The target is a STAS/SEC14 domain-containing protein from Sphingomonas, with the sequence: MEALIEPSYAVAIEPDHRLLHVAVRGFWSAAMLPGYIAELLRQIAVLDTGQGCDRVLVDMTDYPIQSREIAEAHCRFIVHGRTHVGAATAIVMRSVLSRLQAKRMANIAGHELFDDEPAARAWLMTQPVRR

The starting binder is a 125-residue nanobody, numbered sequentially rather than by an antibody scheme: EVQLLESGGGEVQPGGSLRLSCAASGFTFSSSILSWYRQAPGKQREWVSTIIMKDFTLYAESVKGRFTISRDNAKNTLYLQMSSLRAEDTAVYYCAKHEHTGFSGTGDGAENAYWGQGTLVTVKP

Predicted starting complex, target first:
């Protein structure tokens, strides 16, 4: 089944809360990964050279189940830990099936899953931050 | 000024090996995200491989297990070791340095990259 949503990403910083905001959409090919990871690393560097970000919000509302290749690439990125920030991470997902798949990945880090962004943001503000 | 110069292309028999090099200058090499792309006659340019940092590598499915990307930061040189070459690997191979794309993106990031002139690899039939 062809995806109806154009594949894309958006990465932004909310400096007052040292928060990395990531939105991903559509069905990805592996060719998108280099640009996406480049932008993630650039935005993290903007926050502070010594500590990275305190909070990560990932909007996956329009992000369907991805191929095994894409899912494995994300796991490799997390496992190697080279750009891992250790920040509290909230993931917003609409589909129950997508949340089940994300739970398997979340066992790698302290990620929390939500079905709406306001709840995810409220949770992030209650989490301890490292200094 | 960003400069990328590929070398190491040539003719090879099926099953053979080649090592491509890309000499780079004009930017901070060690912190850059670097890729190989290729374009076969009459086809669109396609992504082959990317290296992010020293040991985080990505490969197109068609080359996994046969090609290895690497970098030597002391020599400012990107490499592509190709083995088990096939006729469908015949193409001009390009080295690319990815530029920052702003806050969002689509596609493979090629539109915001600096490119070398390419080196031809021909795998004999």
């Amino acid at each position: 089944m062809e995806a109806l949503i154009e594949p894309s990403y958006a990465v932004a910083i909310e400096p007052d809360h040292r928060l990395l905001h990531v939105a991903v959409r559509g069905f990805w090919s592996a060719a998108m990964l280099p640009g996406y990871i480049a932008e993630l690393l650039r935005q993290i560097a903007v926050l502070d050279t010594g500590q990275g970000c305190d909070r990560v919000l990932v909007d996956m509302t329009d992000y369907p189940i991805q191929s095994r290749e894409i899912a494995e690439a994300h796991c490799r990125f997390i496992v190697h830990g080279r750009t891992h920030v250790g920040a509290a991470t909230a993931i917003v997902m609409r589909s129950v099936l997508s949340r089940l798949q994300a739970k398997r990945m979340a066992n790698i880090a302290g990620h929390e899953l939500f079905d709406d962004e306001p709840a995810a943001r409220a949770w992030l503000m209650t989490q301890p931050v490292r200094r | 000024e960003v400069q990328l110069l590929e070398s190491g292309g040539g003719e090879v028999q099926p099953g053979g090996s080649l090592r491509l090099s890309c000499a780079a200058s004009g930017f901070t090499f060690s912190s850059s995200i670097l890729s190989w792309y290729r374009q076969a006659p009459g086809k669109q340019r396609e992504w082959v491989s990317t290296i992010i940092m020293k040991d985080f590598t990505l490969y197109a499915e068609s080359v996994k297990g046969r090609f290895t990307i690497s970098r030597d930061n002391a020599k400012n040189t990107l490499y592509l070791q190709m083995s088990s070459l096939r006729a469908e690997d015949t193409a001009v191979y390009y080295c690319a340095k990815h530029e920052h794309t702003g806050f969002s993106g689509t596609g493979d990031g090629a539109e915001n990259a600096y490119w070398g002139q390419g080196t031809l690899v021909t795998v004999k039939p």

The site combines two helical stretches of the target, A30 to R42 and E69 to H80, with a strand from S8 to V11. At the start, CDR2 reaches across both stretches, CDR1 and framework W47 rest on the first, and CDR3 extends from it to the strand. All structures and outcomes here are computed, and none has been tested experimentally.

In the first trial, predicted binding with F103G improves. In CDR3, F103 lies against target Q43 and shares a backbone hydrogen bond with target V11. Glycine gives up the packing but keeps the bond, and the binder backbone at 101 and 103 now bonds to target E39. Binder M53 also meets target H80, while binder T106 leaves target S8. Removing the ring plausibly lets the loop turn its amides toward the glutamate. This variant becomes the working design.

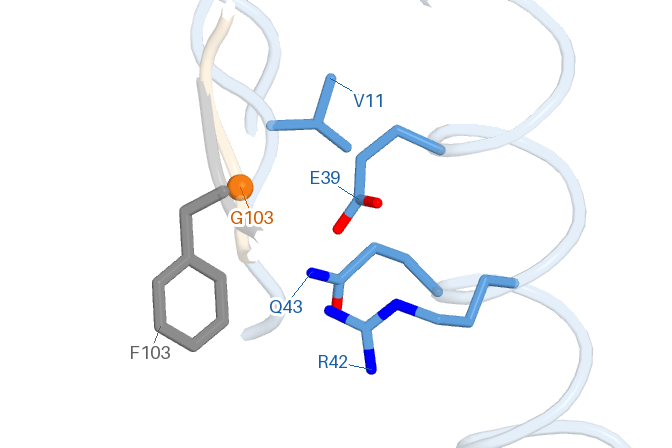
F103G, with the old side chain in gray, the new residue in orange, and target V11, E39, R42 and Q43 in blue. The close-ups each come from a single predicted structure, whose polar contacts are dashed; only those that persist from model to model count as bonds in the text.

If S104G/T106I/D108N were made in CDR3, binding would be expected to suffer. The pose shifts and the loop slips by two residues along the strand: binder G105 and G107 pair with target V11 and Y9 in place of G103 and G105. Binder I106 takes over from S104 against target A10, N108 lacks the aspartate's contact with target A31, and the newly gained bonds to target E39 disappear. The altered register may be the cost, although no single mutation can be blamed. The set is dropped.

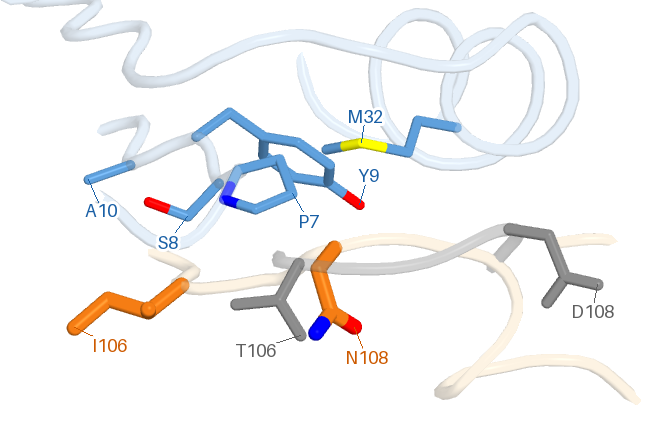
T106I and D108N near target P7 to A10 and M32, with the old binder laid onto the new pose.

The next trial assesses G105H, whose modelled binding is weaker than that of the working design. Histidine keeps this CDR3 position's backbone bond to target Y9 and adds packing against it, while binder T106 gains contact with target E6 and S8. However, binder G103 loses its bonds to target V11 and E39, and binder S104 leaves target A10. A side chain here seems to disturb the neighbouring strand pairing, so glycine stays.

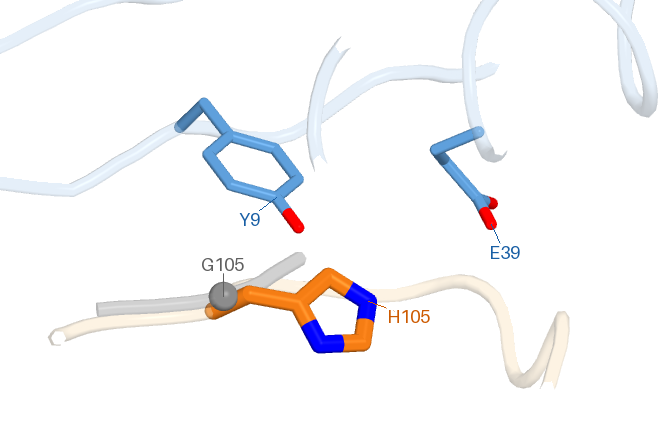
G105H beside target Y9 and E39.

S35L/M53V/G103Q is predicted to be unfavorable for binding. In CDR1, leucine reaches target P34, which serine only grazes, but binder H98 loses its own contact with that proline. In CDR2, the shorter V53 falls back from target H80. Binder Q103 still pairs with target V11, yet the bonds from 101 and 103 to target E39 are gone, as is the contact of binder I33 with target I37. These losses cannot be weighed separately here, and none of the mutations is kept.

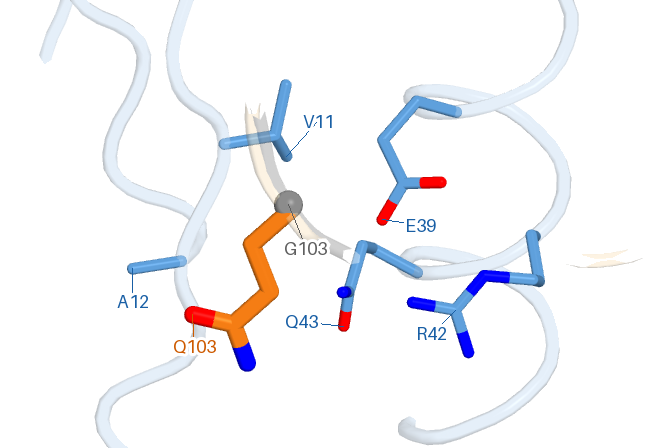
G103Q among target V11, A12, E39, R42 and Q43.

Computed binding with L58I holds. Both isomers let this CDR2 position rest against target L33, and the only added contact is between binder T106 and target S8. The hydrophobic patch appears indifferent to where the side chain branches. The working design retains leucine.

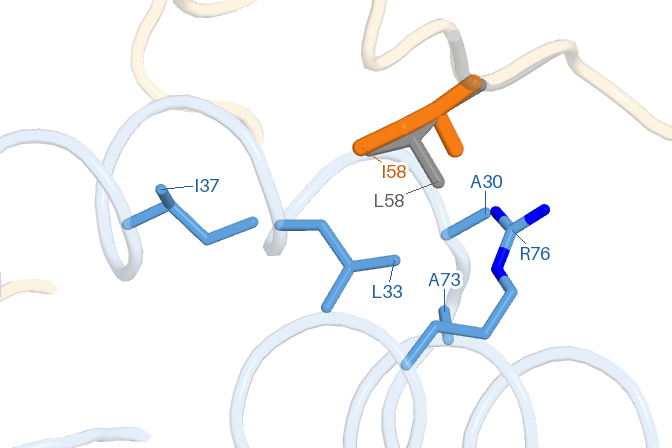
L58I with target A30, L33, I37, A73 and R76.

If H98R were made, predicted binding would be essentially untouched. At the base of CDR3, arginine lies against target P34 as histidine does, with no salt bridge for its charge. Binder L58 gains contact with that proline, perhaps offsetting the loss of binder I33 from target I37 and of the bond from binder T101 to target E39. Histidine stays.

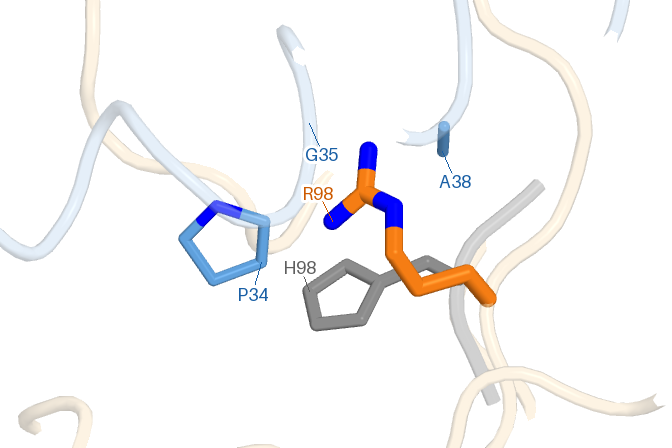
H98R next to target P34, G35 and A38.

For D108Y, further along CDR3, modelled binding is weaker than that of the working design. Aspartate sits against target A31, whereas tyrosine hardly reaches it, and binder T106 picks up target S8. The ring may fit poorly where a compact residue lies close to the helix, though so small a change in contacts explains the result only partly. The mutation is set aside.

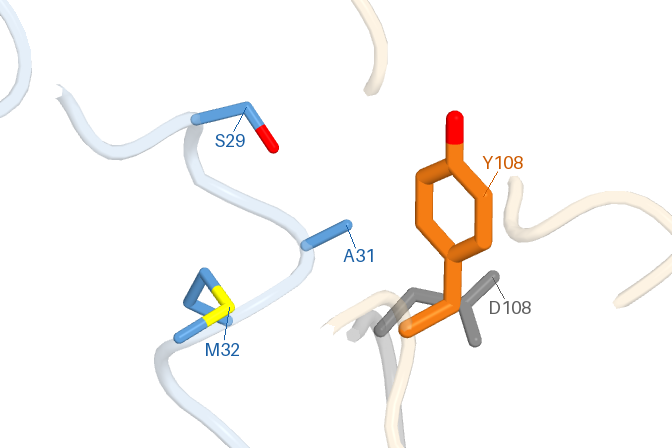
D108Y near target S29, A31 and M32.

M53V on its own is neutral for predicted binding. Valine largely gives up methionine's contact with target H80. Binder L58 also leaves target L33, and the salt bridge from framework K64 to target E69 opens. These contacts appear dispensable in this setting, which suggests that the earlier decline with S35L/M53V/G103Q involves its other mutations. Methionine is retained.

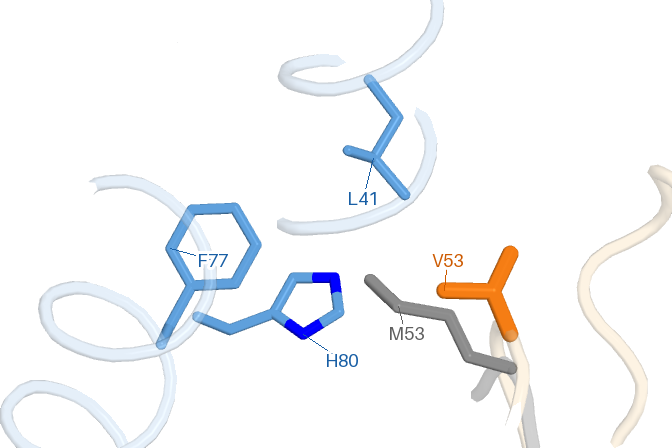
M53V facing target L41, F77 and H80.

Predicted binding with I33L/H100T/G103D stays about level. In CDR1, leucine covers target P34, I37 and A38 just as isoleucine does. In CDR3, H100 bonds to the backbone of target A38 and leans on target E39 and R42, while T100 both touches and hydrogen-bonds to E39. Binder D103 keeps the pairing with target V11. The bonds from binder 101 and 103 to target E39 are lost, but the threonine bond and a new one from binder G102 to target R42 may compensate. The working design is unchanged.

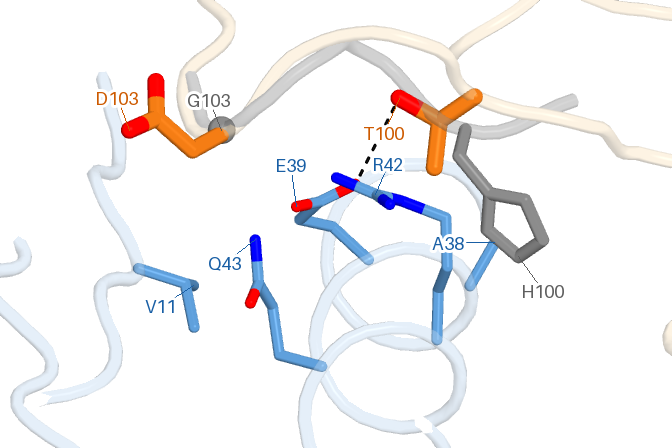
G103D and H100T with target V11, A38, E39, R42 and Q43.

If F56R were made in CDR2, binding would be expected to weaken. Phenylalanine lies against target R76 and F77, and arginine exchanges that packing for a hydrogen bond to target H80. The exchange probably leaves nonpolar surface uncovered, and it brings a positive charge into the neighbourhood of target R76. It is not carried forward.

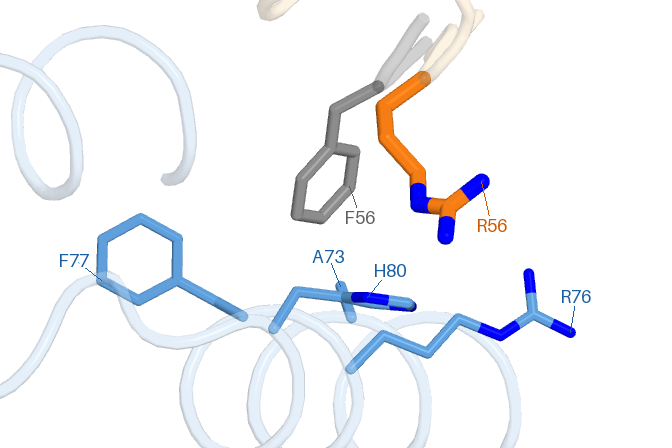
F56R beside target A73, R76, F77 and H80.

The following trial concerns F56P/L58N/G107A, whose computed binding is far weaker than that of the working design. Beforehand, binder F56 covers target R76 and F77, binder L58 meets target L33, and binder G107 skims target A31 and M32. The variant cannot be placed reliably on the target, so its contacts are unknown. Proline could distort CDR2, asparagine could spoil a hydrophobic contact, and alanine could restrict CDR3, but these remain conjectures. All are discarded.

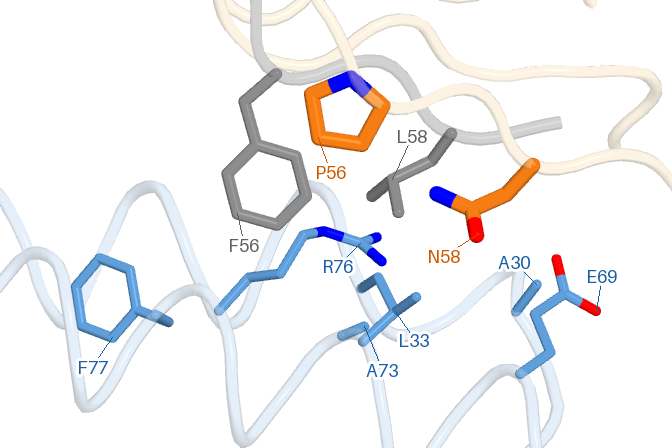
F56P and L58N, shown with target A30, L33, E69, A73, R76 and F77.

H100G is predicted to be favorable for binding. The histidine's bond to the backbone of target A38 disappears, and its packing against target E39 and R42 dwindles to a glancing approach. Nothing is gained elsewhere, so the contacts do not explain the improvement, although relief of strain in CDR3 is one possibility. H100G joins F103G in the working design.

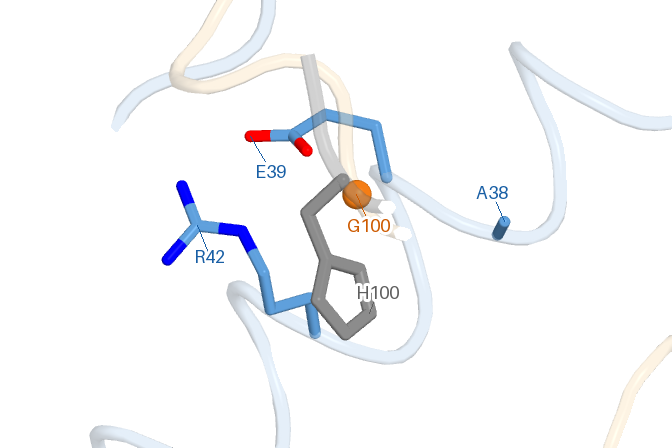
H100G near target A38, E39 and R42.

Modelled binding with I33V/F56M/L58Y improves on this new working design. Binder V33 keeps target I37 and A38 and adds P34. In CDR2, F56 touches target A73, R76 and F77, of which methionine retains only R76. Tyrosine at binder 58 keeps leucine's contact with target L33 and extends to E69 and A73, while binder T106 gains a bond to the backbone of target P7. The tyrosine may help by spanning both helical stretches, but no variant isolates it. All three mutations are carried forward.

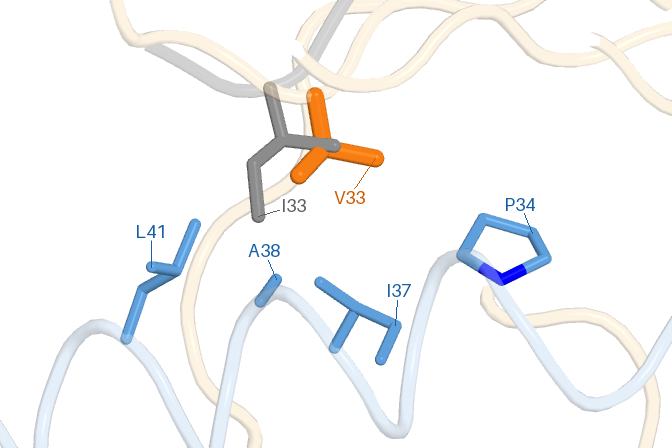
I33V against target P34, I37, A38 and L41.

If G102H were added in CDR3, little change in binding would be expected. The backbone bond to target E39 survives and histidine adds packing against target R42, while binder T106 loses its bond to target P7. Gain and loss may roughly cancel, and glycine is kept.

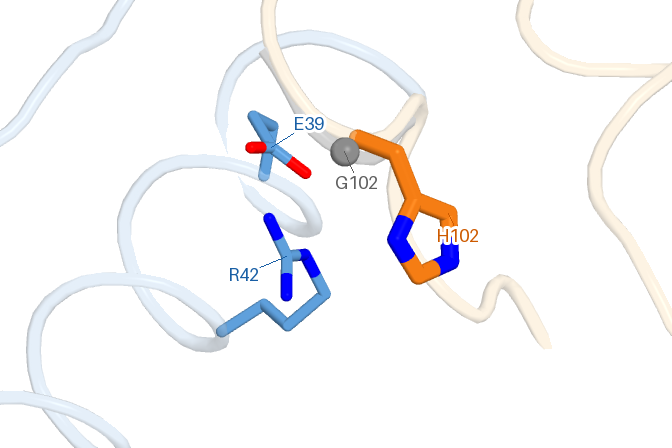
G102H with target E39 and R42.

With E99V, predicted binding is on par with that of the working design. Either residue at this CDR3 position only brushes target A38, which probably explains why trading a charge for a nonpolar group matters so little. Glutamate remains.

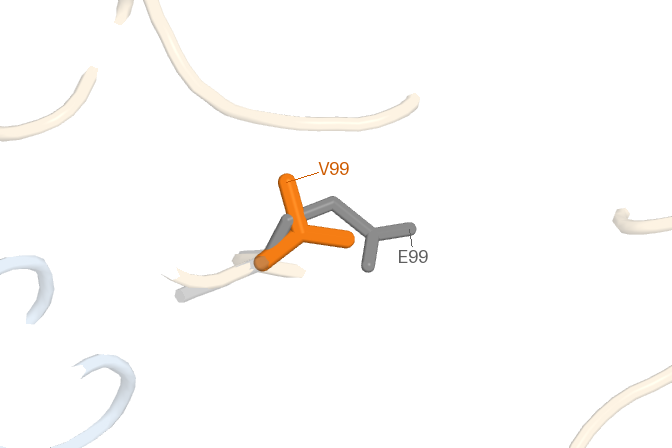
E99V, with no target residue close enough to be drawn.

The highest-ranked design of the series carries I33V/F56M/L58Y/H100G/F103G. It ranks far above the start in predicted binding, and its interface is modelled with moderate confidence. Its sequence is: EVQLLESGGGEVQPGGSLRLSCAASGFTFSSSVLSWYRQAPGKQREWVSTIIMKDMTYYAESVKGRFTISRDNAKNTLYLQMSSLRAEDTAVYYCAKHEGTGGSGTGDGAENAYWGQGTLVTVKP

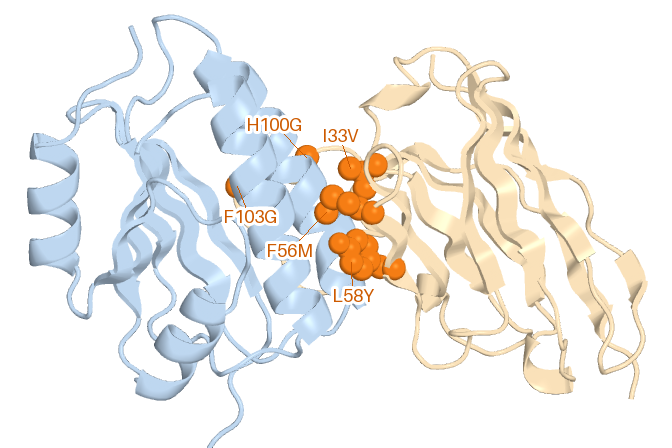
The final complex, with the target in pale blue, the binder in pale orange, and side chains that differ from the start as orange spheres.

Against this target, the predictions favor a CDR3 that works largely through its backbone. Binder G103 and G105 pair with target V11 and Y9, and binder 101 to 103 bond to target E39. Glycine is the preferred residue at binder 100, 103 and 105, whereas 99 tolerates valine and 102 histidine. At binder 108, compact aspartate suits target A31 better than tyrosine.

On the helices, they favor hydrophobic packing: an aliphatic residue at binder 33 over target P34, I37 and A38, a nonpolar one at binder 56 against target R76, and an aliphatic or aromatic one at binder 58 on target L33. Valine, methionine and tyrosine make the best combination tried. They disfavor arginine at binder 56, the F56P/L58N/G107A combination above all, and CDR3 changes that shift the strand register or give up the bonds to target E39 without replacement.